User: A tyrosine on a target helix sits amid side chains from the binder. The target is a TusE/DsrC/DsvC family sulfur relay protein from Peptococcaceae, possibly just one domain of it, and the binder is an 84-residue minibinder.

Target: MSRFNILGSQIRRHYLYLGAICVEDEKIWQEMTECILTKEGIDPITPRHREIMAFLRQYYLERQRSPSVREICAQTNSTSGDFFALFSDWPHTLFVINSIVSQVLGIPFWHTEQD

Starting binder: HLLKGELFKKISRKGFDEAKEYFGKEMIEQYIKGKISDYQFDDKMRKFSQLLFRKLTKEYPKSEALQIVKSVIDEFIEYIKAQQ

Co-folded model of the target and the binder:
């Protein structure tokens, strides 16, 4: 089966091929995350969204894994309620970004339930 | 934008030709026939895309280099689709 059917959107394909460049370059990371957030229906993108995306990037660079929601909330001084309100449903958009970055970095995206 | 119009097209066409050379005719044919896995194709595409990006950022701002790489990826994928 063709990869083109599996990958879905053209946007995800571009970032999957750019690989680690997407995490290492702050402006590319911002472009990627804002594009994905917009596609997932988050509009407007607020300074708080950008703050959380910047935290994710720094976390990936330092720890080479995805943070749990609990870790995000603790480090950004958010309640879980505040966090989920930003994304309007359970953190589907955040999961998509983490999945893409984990795949291109070669880091397993594992189990966030054990904070 | 520096990269609108004819210059963008020229650089993107050059990048597309480089992709064809990087993969080679035999690997492209084998992928179309299903003898090369999607993983192997994506791995090679990732390596090429990163090489192209690094080359372009020596001459162009990162945002413009990114636009060229995206265009080359799309054009090369459409080329592969047209071979099937």
């Amino acid at each position: 089966m063709s990869r083109f059917n599996i990958l879905g959107s053209q946007i995800r394909r571009h970032y999957l091929y750019l690989g680690a460049i997407c995490v290492e370059d702050e402006k590319i990371w911002q472009e990627m995350t804002e594009c994905i957030l917009t596609k997932e229906g988050i509009d407007p993108i607020t300074p708080r969204h950008r703050e959380i995306m910047a935290f994710l990037r720094q976390y990936y660079l330092e720890r080479q894994r995805s943070p749990s929601v609990r870790e995000i909330c603790a480090q950004t001084n958010s309640t879980s309620g505040d966090f989920f309100a930003l994304f309007s449903d359970w953190p589907h958009t955040l999961f998509v970004i983490n999945s893409i970055v984990s795949q291109v970095l070669g880091i397993p995206f594992w189990h966030t339930e054990q904070d | 934008h520096l990269l609108k119009g004819e210059l963008f097209k020229k650089i993107s066409r050059k990048g597309f030709d480089e992709a064809k050379e990087y993969f080679g005719k035999e690997m492209i044919e084998q992928y179309i026939k299903g003898k090369i896995s999607d993983y192997q194709f994506d791995d090679k595409m990732r390596k090429f895309s990163q090489l192209l990006f690094r080359k372009l950022t020596k001459e162009y701002p990162k945002s413009e280099a990114l636009q060229i790489v995206k265009s080359v990826i799309d054009e090369f994928i459409e080329y592969i689709k047209a071979q099937q």

How do they meet?

Reply: That tyrosine is the target's Y17, surrounded by D42, M45, R46 and S49 from the binder's third helix and I73 from its fourth. These helices also reach the target's H14, L18, I21 and I28. All structures and outcomes here are computed, not measured, so real binding may differ.

User: Swaps are always in the binder, and the starting design is the current lead. The first trial combines D42W, I73E and K81L. D42 hydrogen-bonds to the target's Y17, I73 touches its H14 and Y17, and K81 its F4. Is predicted binding tighter or looser?

Reply: Far looser, with no reliable placement of the binder. Losing a hydrogen bond and putting a charge beside Y17 could both hurt, but the swaps aren't tested separately.

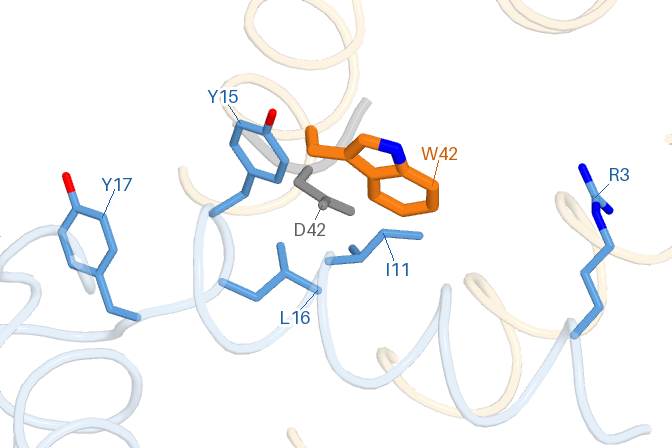
D42W near the target's Y15, L16 and Y17, with the old side chain gray, the new one orange and target residues blue. Here and below, any dashes link polar atoms that lie close in one sampled model; the text follows the consensus of the predictions, so the two can differ.

User: Next come R46Y, L66Y and K70R. R46 touches the target's Y17 and L66 its L18, while K70 lies against its H14 and Y15 and forms a salt bridge with E31. Can this variant out-bind the current lead in the prediction?

Reply: No, it falls far short, and its position is uncertain. Arginine keeps the charge, but the bulkier side chains may crowd the interface.

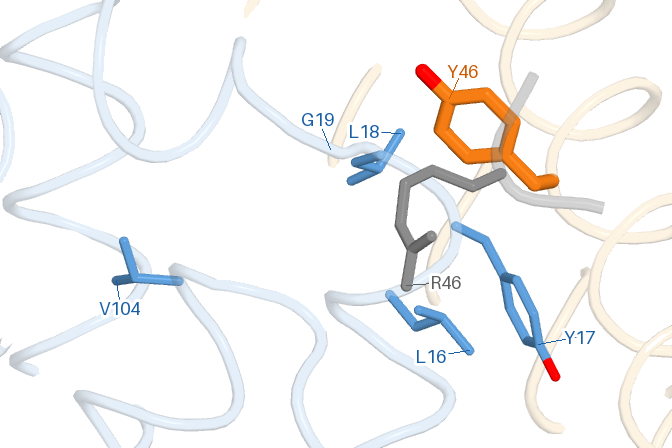
R46Y beside the target's L16, Y17 and L18.

User: Take Y39F, Q50R and I77V. Y39 has no lasting target contact, Q50 hydrogen-bonds to the target's L18 backbone and touches L18 and I21, and I77 meets its F4 and R13. What is the expected effect?

Reply: Greatly reduced predicted binding. The binder shifts, R50 and F39 sit clear of the target, and V77 touches its F4 and Y17. Losing glutamine's backbone bond is a plausible cause, though not an isolated one.

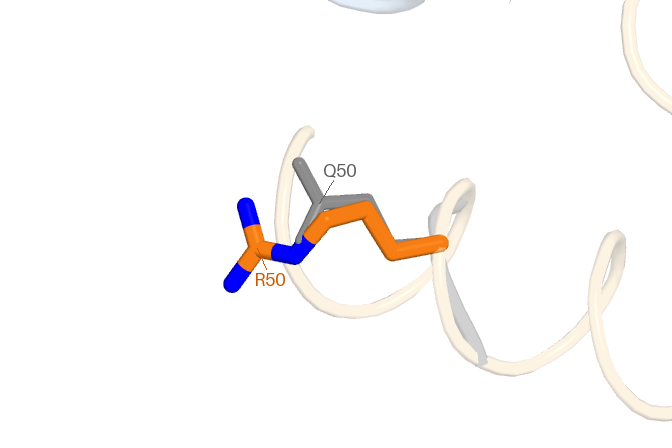
Q50R, with the old binder laid onto the new pose and no target residue close enough to draw.

User: The binder's K62 forms a salt bridge with the target's D25. How does K62F alone stack up in predicted binding?

Reply: Far behind, without a dependable pose. Phenylalanine can't pair with aspartate, and in this design apparently nothing makes up the loss.

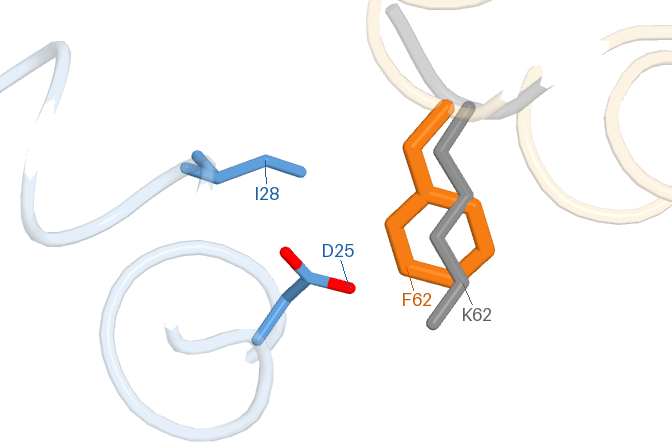
K62F laid onto the earlier pose, near the target's D25 and I28.

User: Now D38V, I73T and K81M. D38 grazes the target's M1 and R3, I73 rests on its H14 and Y17, and K81 on F4. Is that a predicted upgrade or downgrade?

Reply: A large downgrade, with no clear binding arrangement. Threonine, like glutamate earlier, may be too polar between the target's rings, although K81 changes in both trials too.

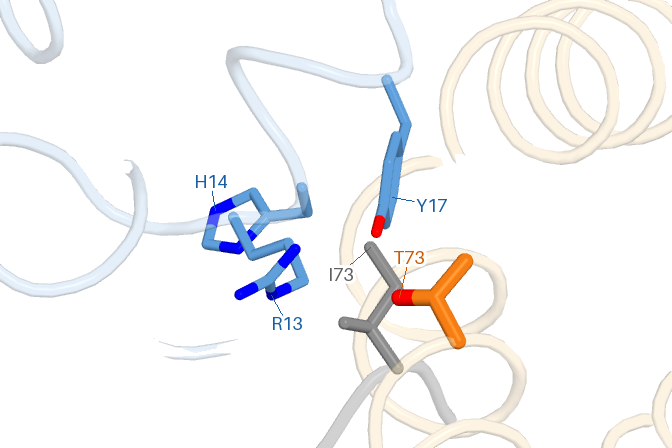
I73T beside the target's R13, H14 and Y17.

User: With F53V, K62N and K70T, the swaps replace a ring against the target's I21 and I28 and the lysines paired with its D25 and E31. Is this expected to bind worse?

Reply: Yes, much worse, and the complex is poorly defined. Shorter, uncharged side chains probably give up both hydrophobic contact and salt bridges.

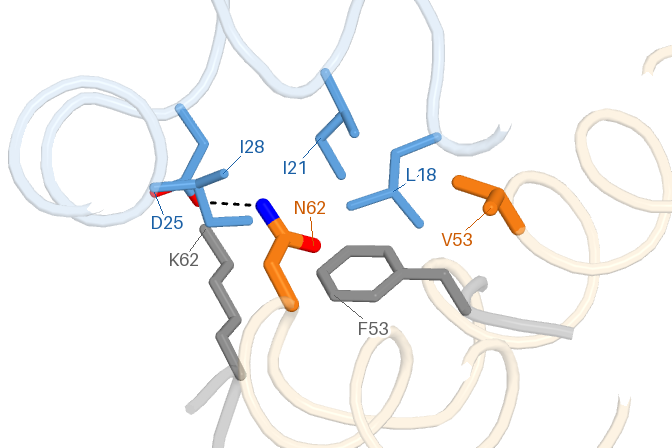
F53V and K62N near the target's L18, I21, D25 and I28.

User: What about F53H alone, replacing that ring against the target's I21 and I28? Tighter or looser in the prediction?

Reply: Looser. H53 touches the target's I21 and E24, the binder moves, and its Q50 loses the L18 backbone bond. New polar contacts with the target's R13 don't compensate. A smaller, more polar ring likely suits the hydrophobic patch less well.

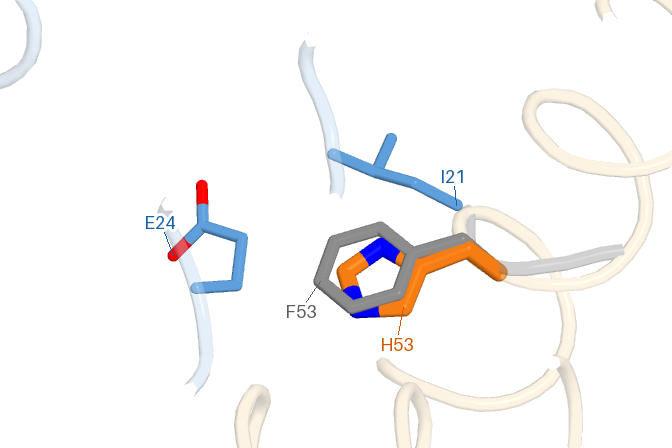
F53H near the target's I21 and E24, with the old binder laid onto the new pose.

User: The binder's S49 touches the target's Y17. Is S49T predicted to out-bind the current lead?

Reply: Yes, and it becomes the current lead. T49 touches the target's L18 as well as Y17, and the binder's K62 gains contact with the target's K27. Threonine's extra methyl group probably fills a small gap while preserving the hydroxyl.

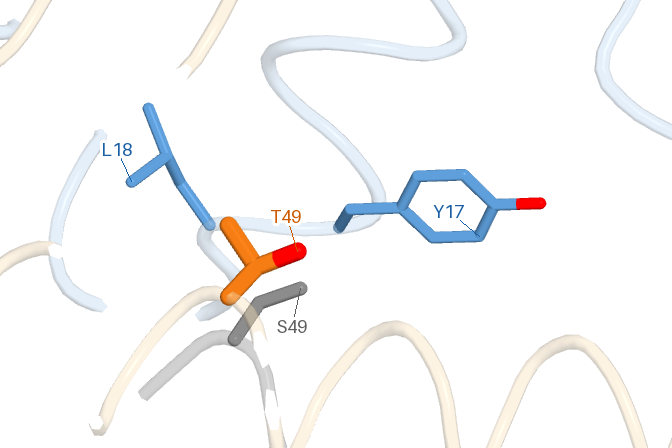
S49T beside the target's Y17 and L18.

User: On that background come I32L, R46K and L66V. I32 makes no regular target contact, R46 touches the target's Y17, and L66 now meets its Y15, I28 and E31. What happens to modelled binding?

Reply: It drops sharply. L32 stays off the target, K46 touches its L16 and Y17, and V66 moves to its I21, E24 and I28. The binder's Q50 again loses its backbone bond as the pose shifts. Shorter side chains may seat the helices differently.

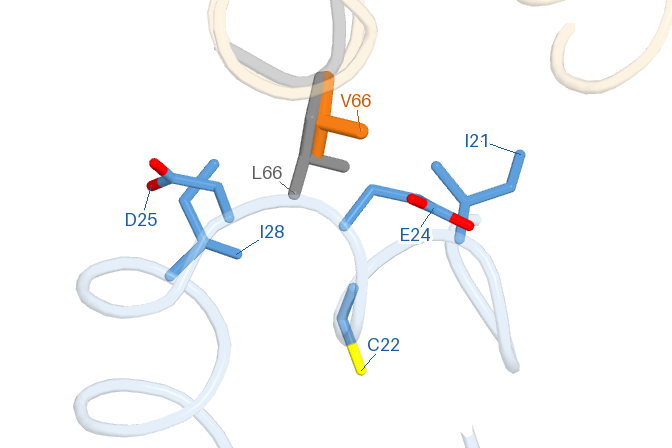
L66V near the target's I21, E24 and I28, with the old binder laid onto the new pose.

User: Consider L66F, Q67R and I77Y. L66 meets the target's Y15, I28 and E31, Q67 has no consistent partner, and I77 touches its F4 and R13. Where does predicted binding stand against the current lead?

Reply: Far behind, with no trustworthy placement. Rings at 66 and 77 may be too bulky, but the combination hides which swap matters.

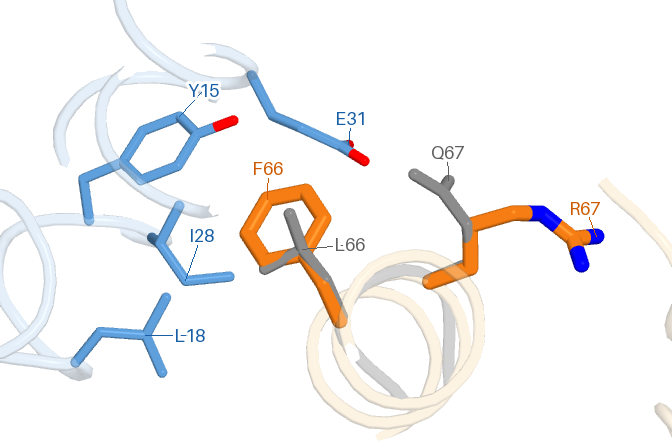
L66F and Q67R laid onto the earlier pose, near the target's Y15, L18, I28 and E31.

User: Next are F53Y, K62F and I77L. F53 covers the target's L18, I21 and I28, K62 pairs with its D25 and touches K27, and I77 meets F4 and R13. An expected upgrade or downgrade?

Reply: An upgrade, and all three swaps join T49 in the current lead. Y53 keeps the hydrophobic contacts and hydrogen-bonds to the target's D25. F62 lies against its K27, I28 and E31, and L77 against R13 and Y17. The binder's K70 also regains a salt bridge to E31. K62F fared badly alone, so context matters: perhaps tyrosine takes over as D25's partner, letting position 62 turn hydrophobic.

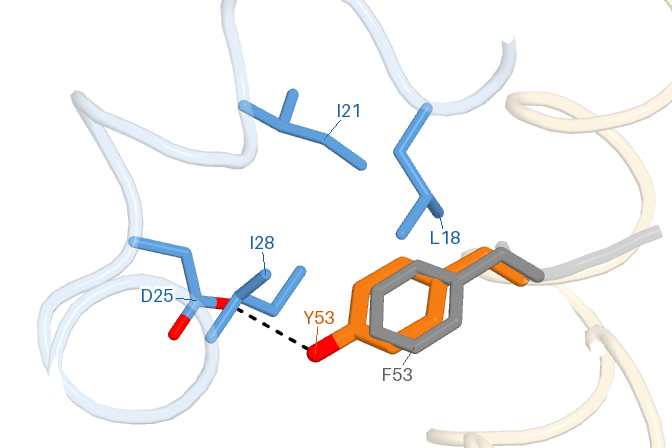
F53Y among the target's L18, I21, D25 and I28.

User: Now Y31W, Y53F and D74P. Y31 has no persistent target contact, Y53 bonds to the target's D25, and D74 to its H14. Is binding predicted to be worse?

Reply: Yes, far worse, and the pose is unresolved. Those hydrogen bonds become impossible, and proline may disrupt the binder's fourth helix.

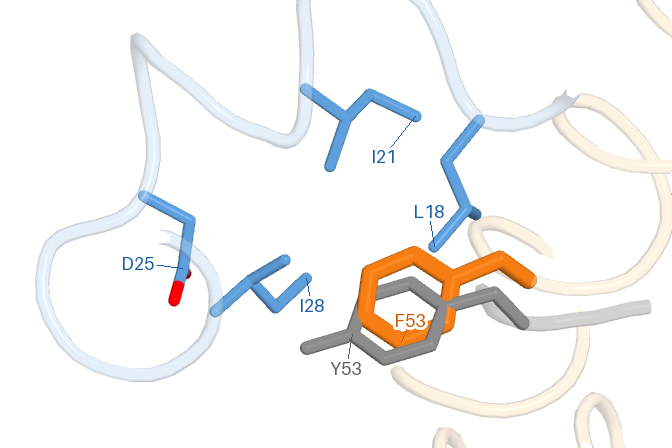
Y53F near the target's L18, I21, D25 and I28.

User: And Y53F alone, removing just the hydroxyl that bonds to the target's D25? Is modelled binding tighter or looser?

Reply: Looser. F53 still covers the target's L18, I21 and I28, but the D25 bond goes, as does contact between the binder's F62 and the target's E31. This isolates the hydroxyl as useful. The milder drop suggests that Y31W, D74P or both added harm in the previous trial.

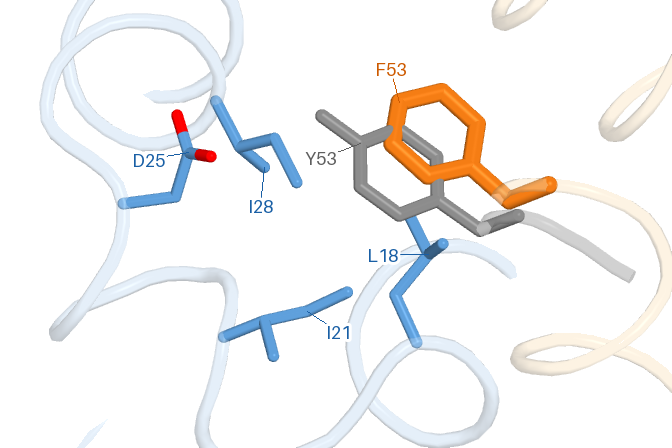
The single swap Y53F beside the target's L18, I21, D25 and I28.

User: Take I36E, K70D and I80Y. I36 and I80 have no stable target contact here. K70 touches the target's H14, hydrogen-bonds to its Y15 and pairs with E31. Can this beat the current lead's predicted binding?

Reply: No, it falls well short, with no convincing pose. Aspartate would be expected to repel the target's E31, though the other swaps may contribute.

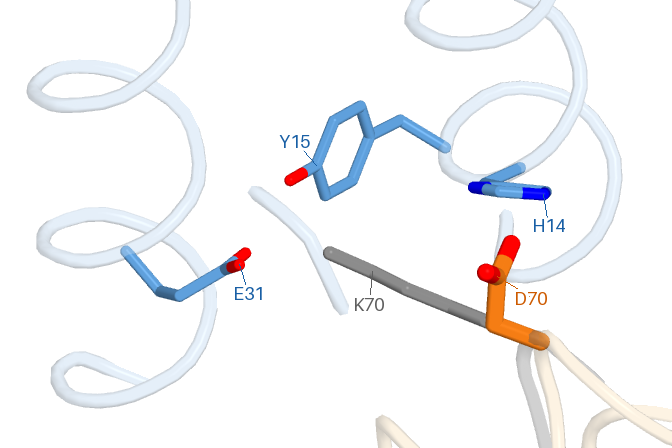
K70D laid onto the earlier pose, near the target's H14, Y15 and E31.

User: Then F41L, Y53N and L77M. F41 brushes the target's Y17, Y53 spans its L18, I21, I28 and D25, and L77 touches R13 and Y17. What is the predicted consequence?

Reply: Much reduced binding and an uncertain placement. Asparagine can hydrogen-bond, but probably lacks the reach and hydrophobic surface of tyrosine. Its share of the loss is unknown.

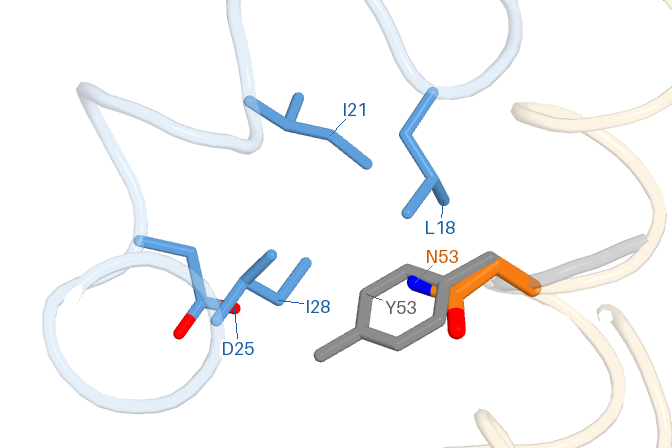
Y53N laid onto the earlier pose, near the target's L18, I21, D25 and I28.

User: The binder's terminal Q84 only skims the target's R3. How does Q84N compare in predicted binding?

Reply: Roughly level, so the current lead keeps Q84. N84 makes no lasting contact, and such a marginal position probably has little to lose.

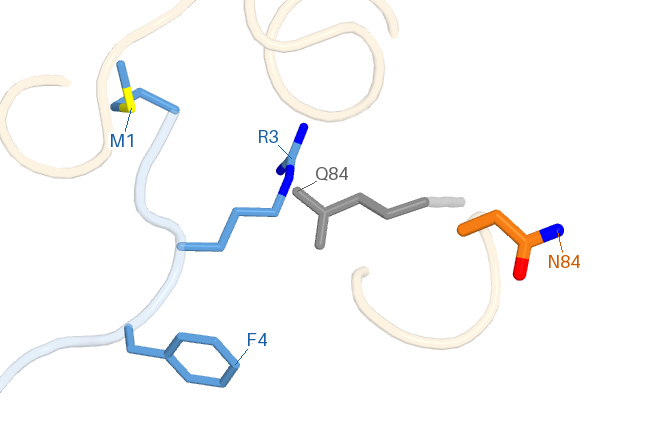
Q84N near the target's M1, R3 and F4.

User: K70H alone replaces the lysine that touches the target's H14, bonds to its Y15 and pairs with E31. A predicted upgrade or downgrade?

Reply: A large downgrade. H70 still touches the target's H14 and Y15 and hydrogen-bonds to H14, but loses the Y15 bond and E31 salt bridge. Histidine is shorter and mostly neutral, so reach and charge both seem to matter.

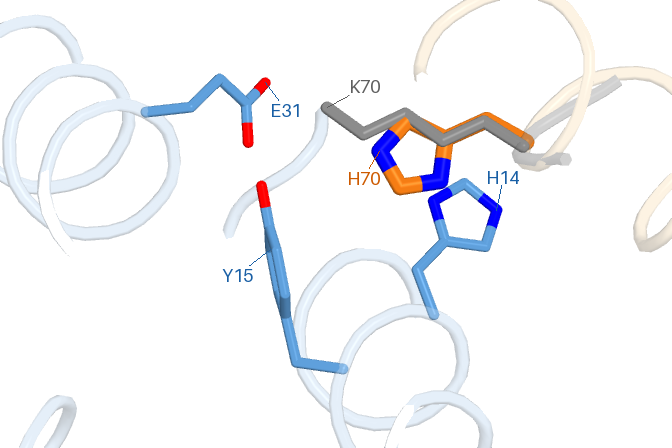
K70H beside the target's H14, Y15 and E31.

User: The binder's D38 has no regular target contact in the current lead. Is D38E expected to bind worse?

Reply: No, about equally, and it isn't carried forward. E38 finds no steady partner either, which fits a position outside the main interface.

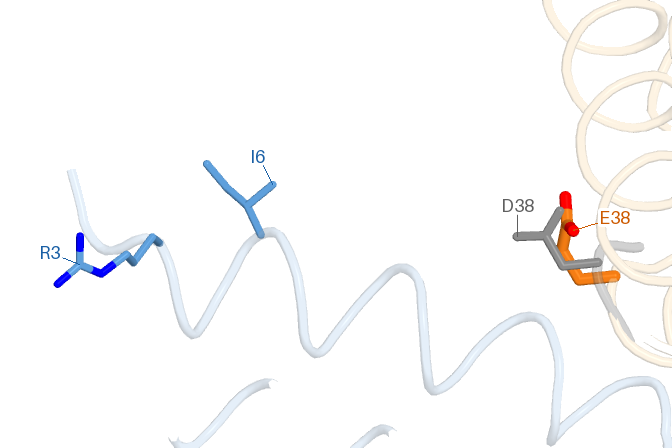
D38E near the target's R3 and I6.

User: Which design comes out best overall?

Reply: The one carrying S49T, F53Y, K62F and I77L. Its interface is confidently modelled, and its predicted binding is far better than the starting design's.

Final binder: HLLKGELFKKISRKGFDEAKEYFGKEMIEQYIKGKISDYQFDDKMRKFTQLLYRKLTKEYPFSEALQIVKSVIDEFLEYIKAQQ

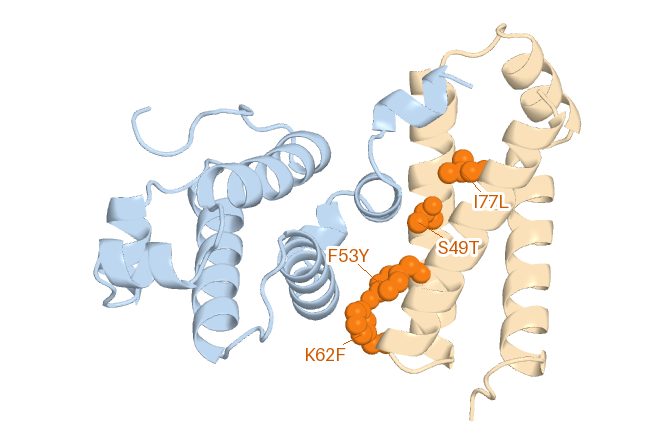
The final complex, with the target pale blue, the binder pale orange and side chains that differ from the start as orange spheres.

User: So what does this target want from a binder?

Reply: The predictions favor close contact around the target's Y17, supplied by the binder's D42, M45, R46, T49, I73 and L77. Threonine suits 49 better than serine, apparently by reaching the target's L18 too. The binder's Q50 and D74 hydrogen-bond to the target's L18 backbone and H14, though neither is changed alone.

At binder position 53 they favor tyrosine, whose ring covers the target's L18, I21 and I28 while its hydroxyl reaches D25. At 70 they favor lysine, long and charged enough to engage the target's Y15 and E31. F62 and L77 are supported only as part of a combination with Y53 and T49, and the binder's positions 38 and 84 tolerate conservative swaps.

They argue against histidine at 53 or 70, and against K62F alone on the starting design. Less certainly, since these come in groups, they disfavor small residues at 53, an acid at 70, polar residues at 73, proline at 74, and either aromatic rings or valine in place of L66.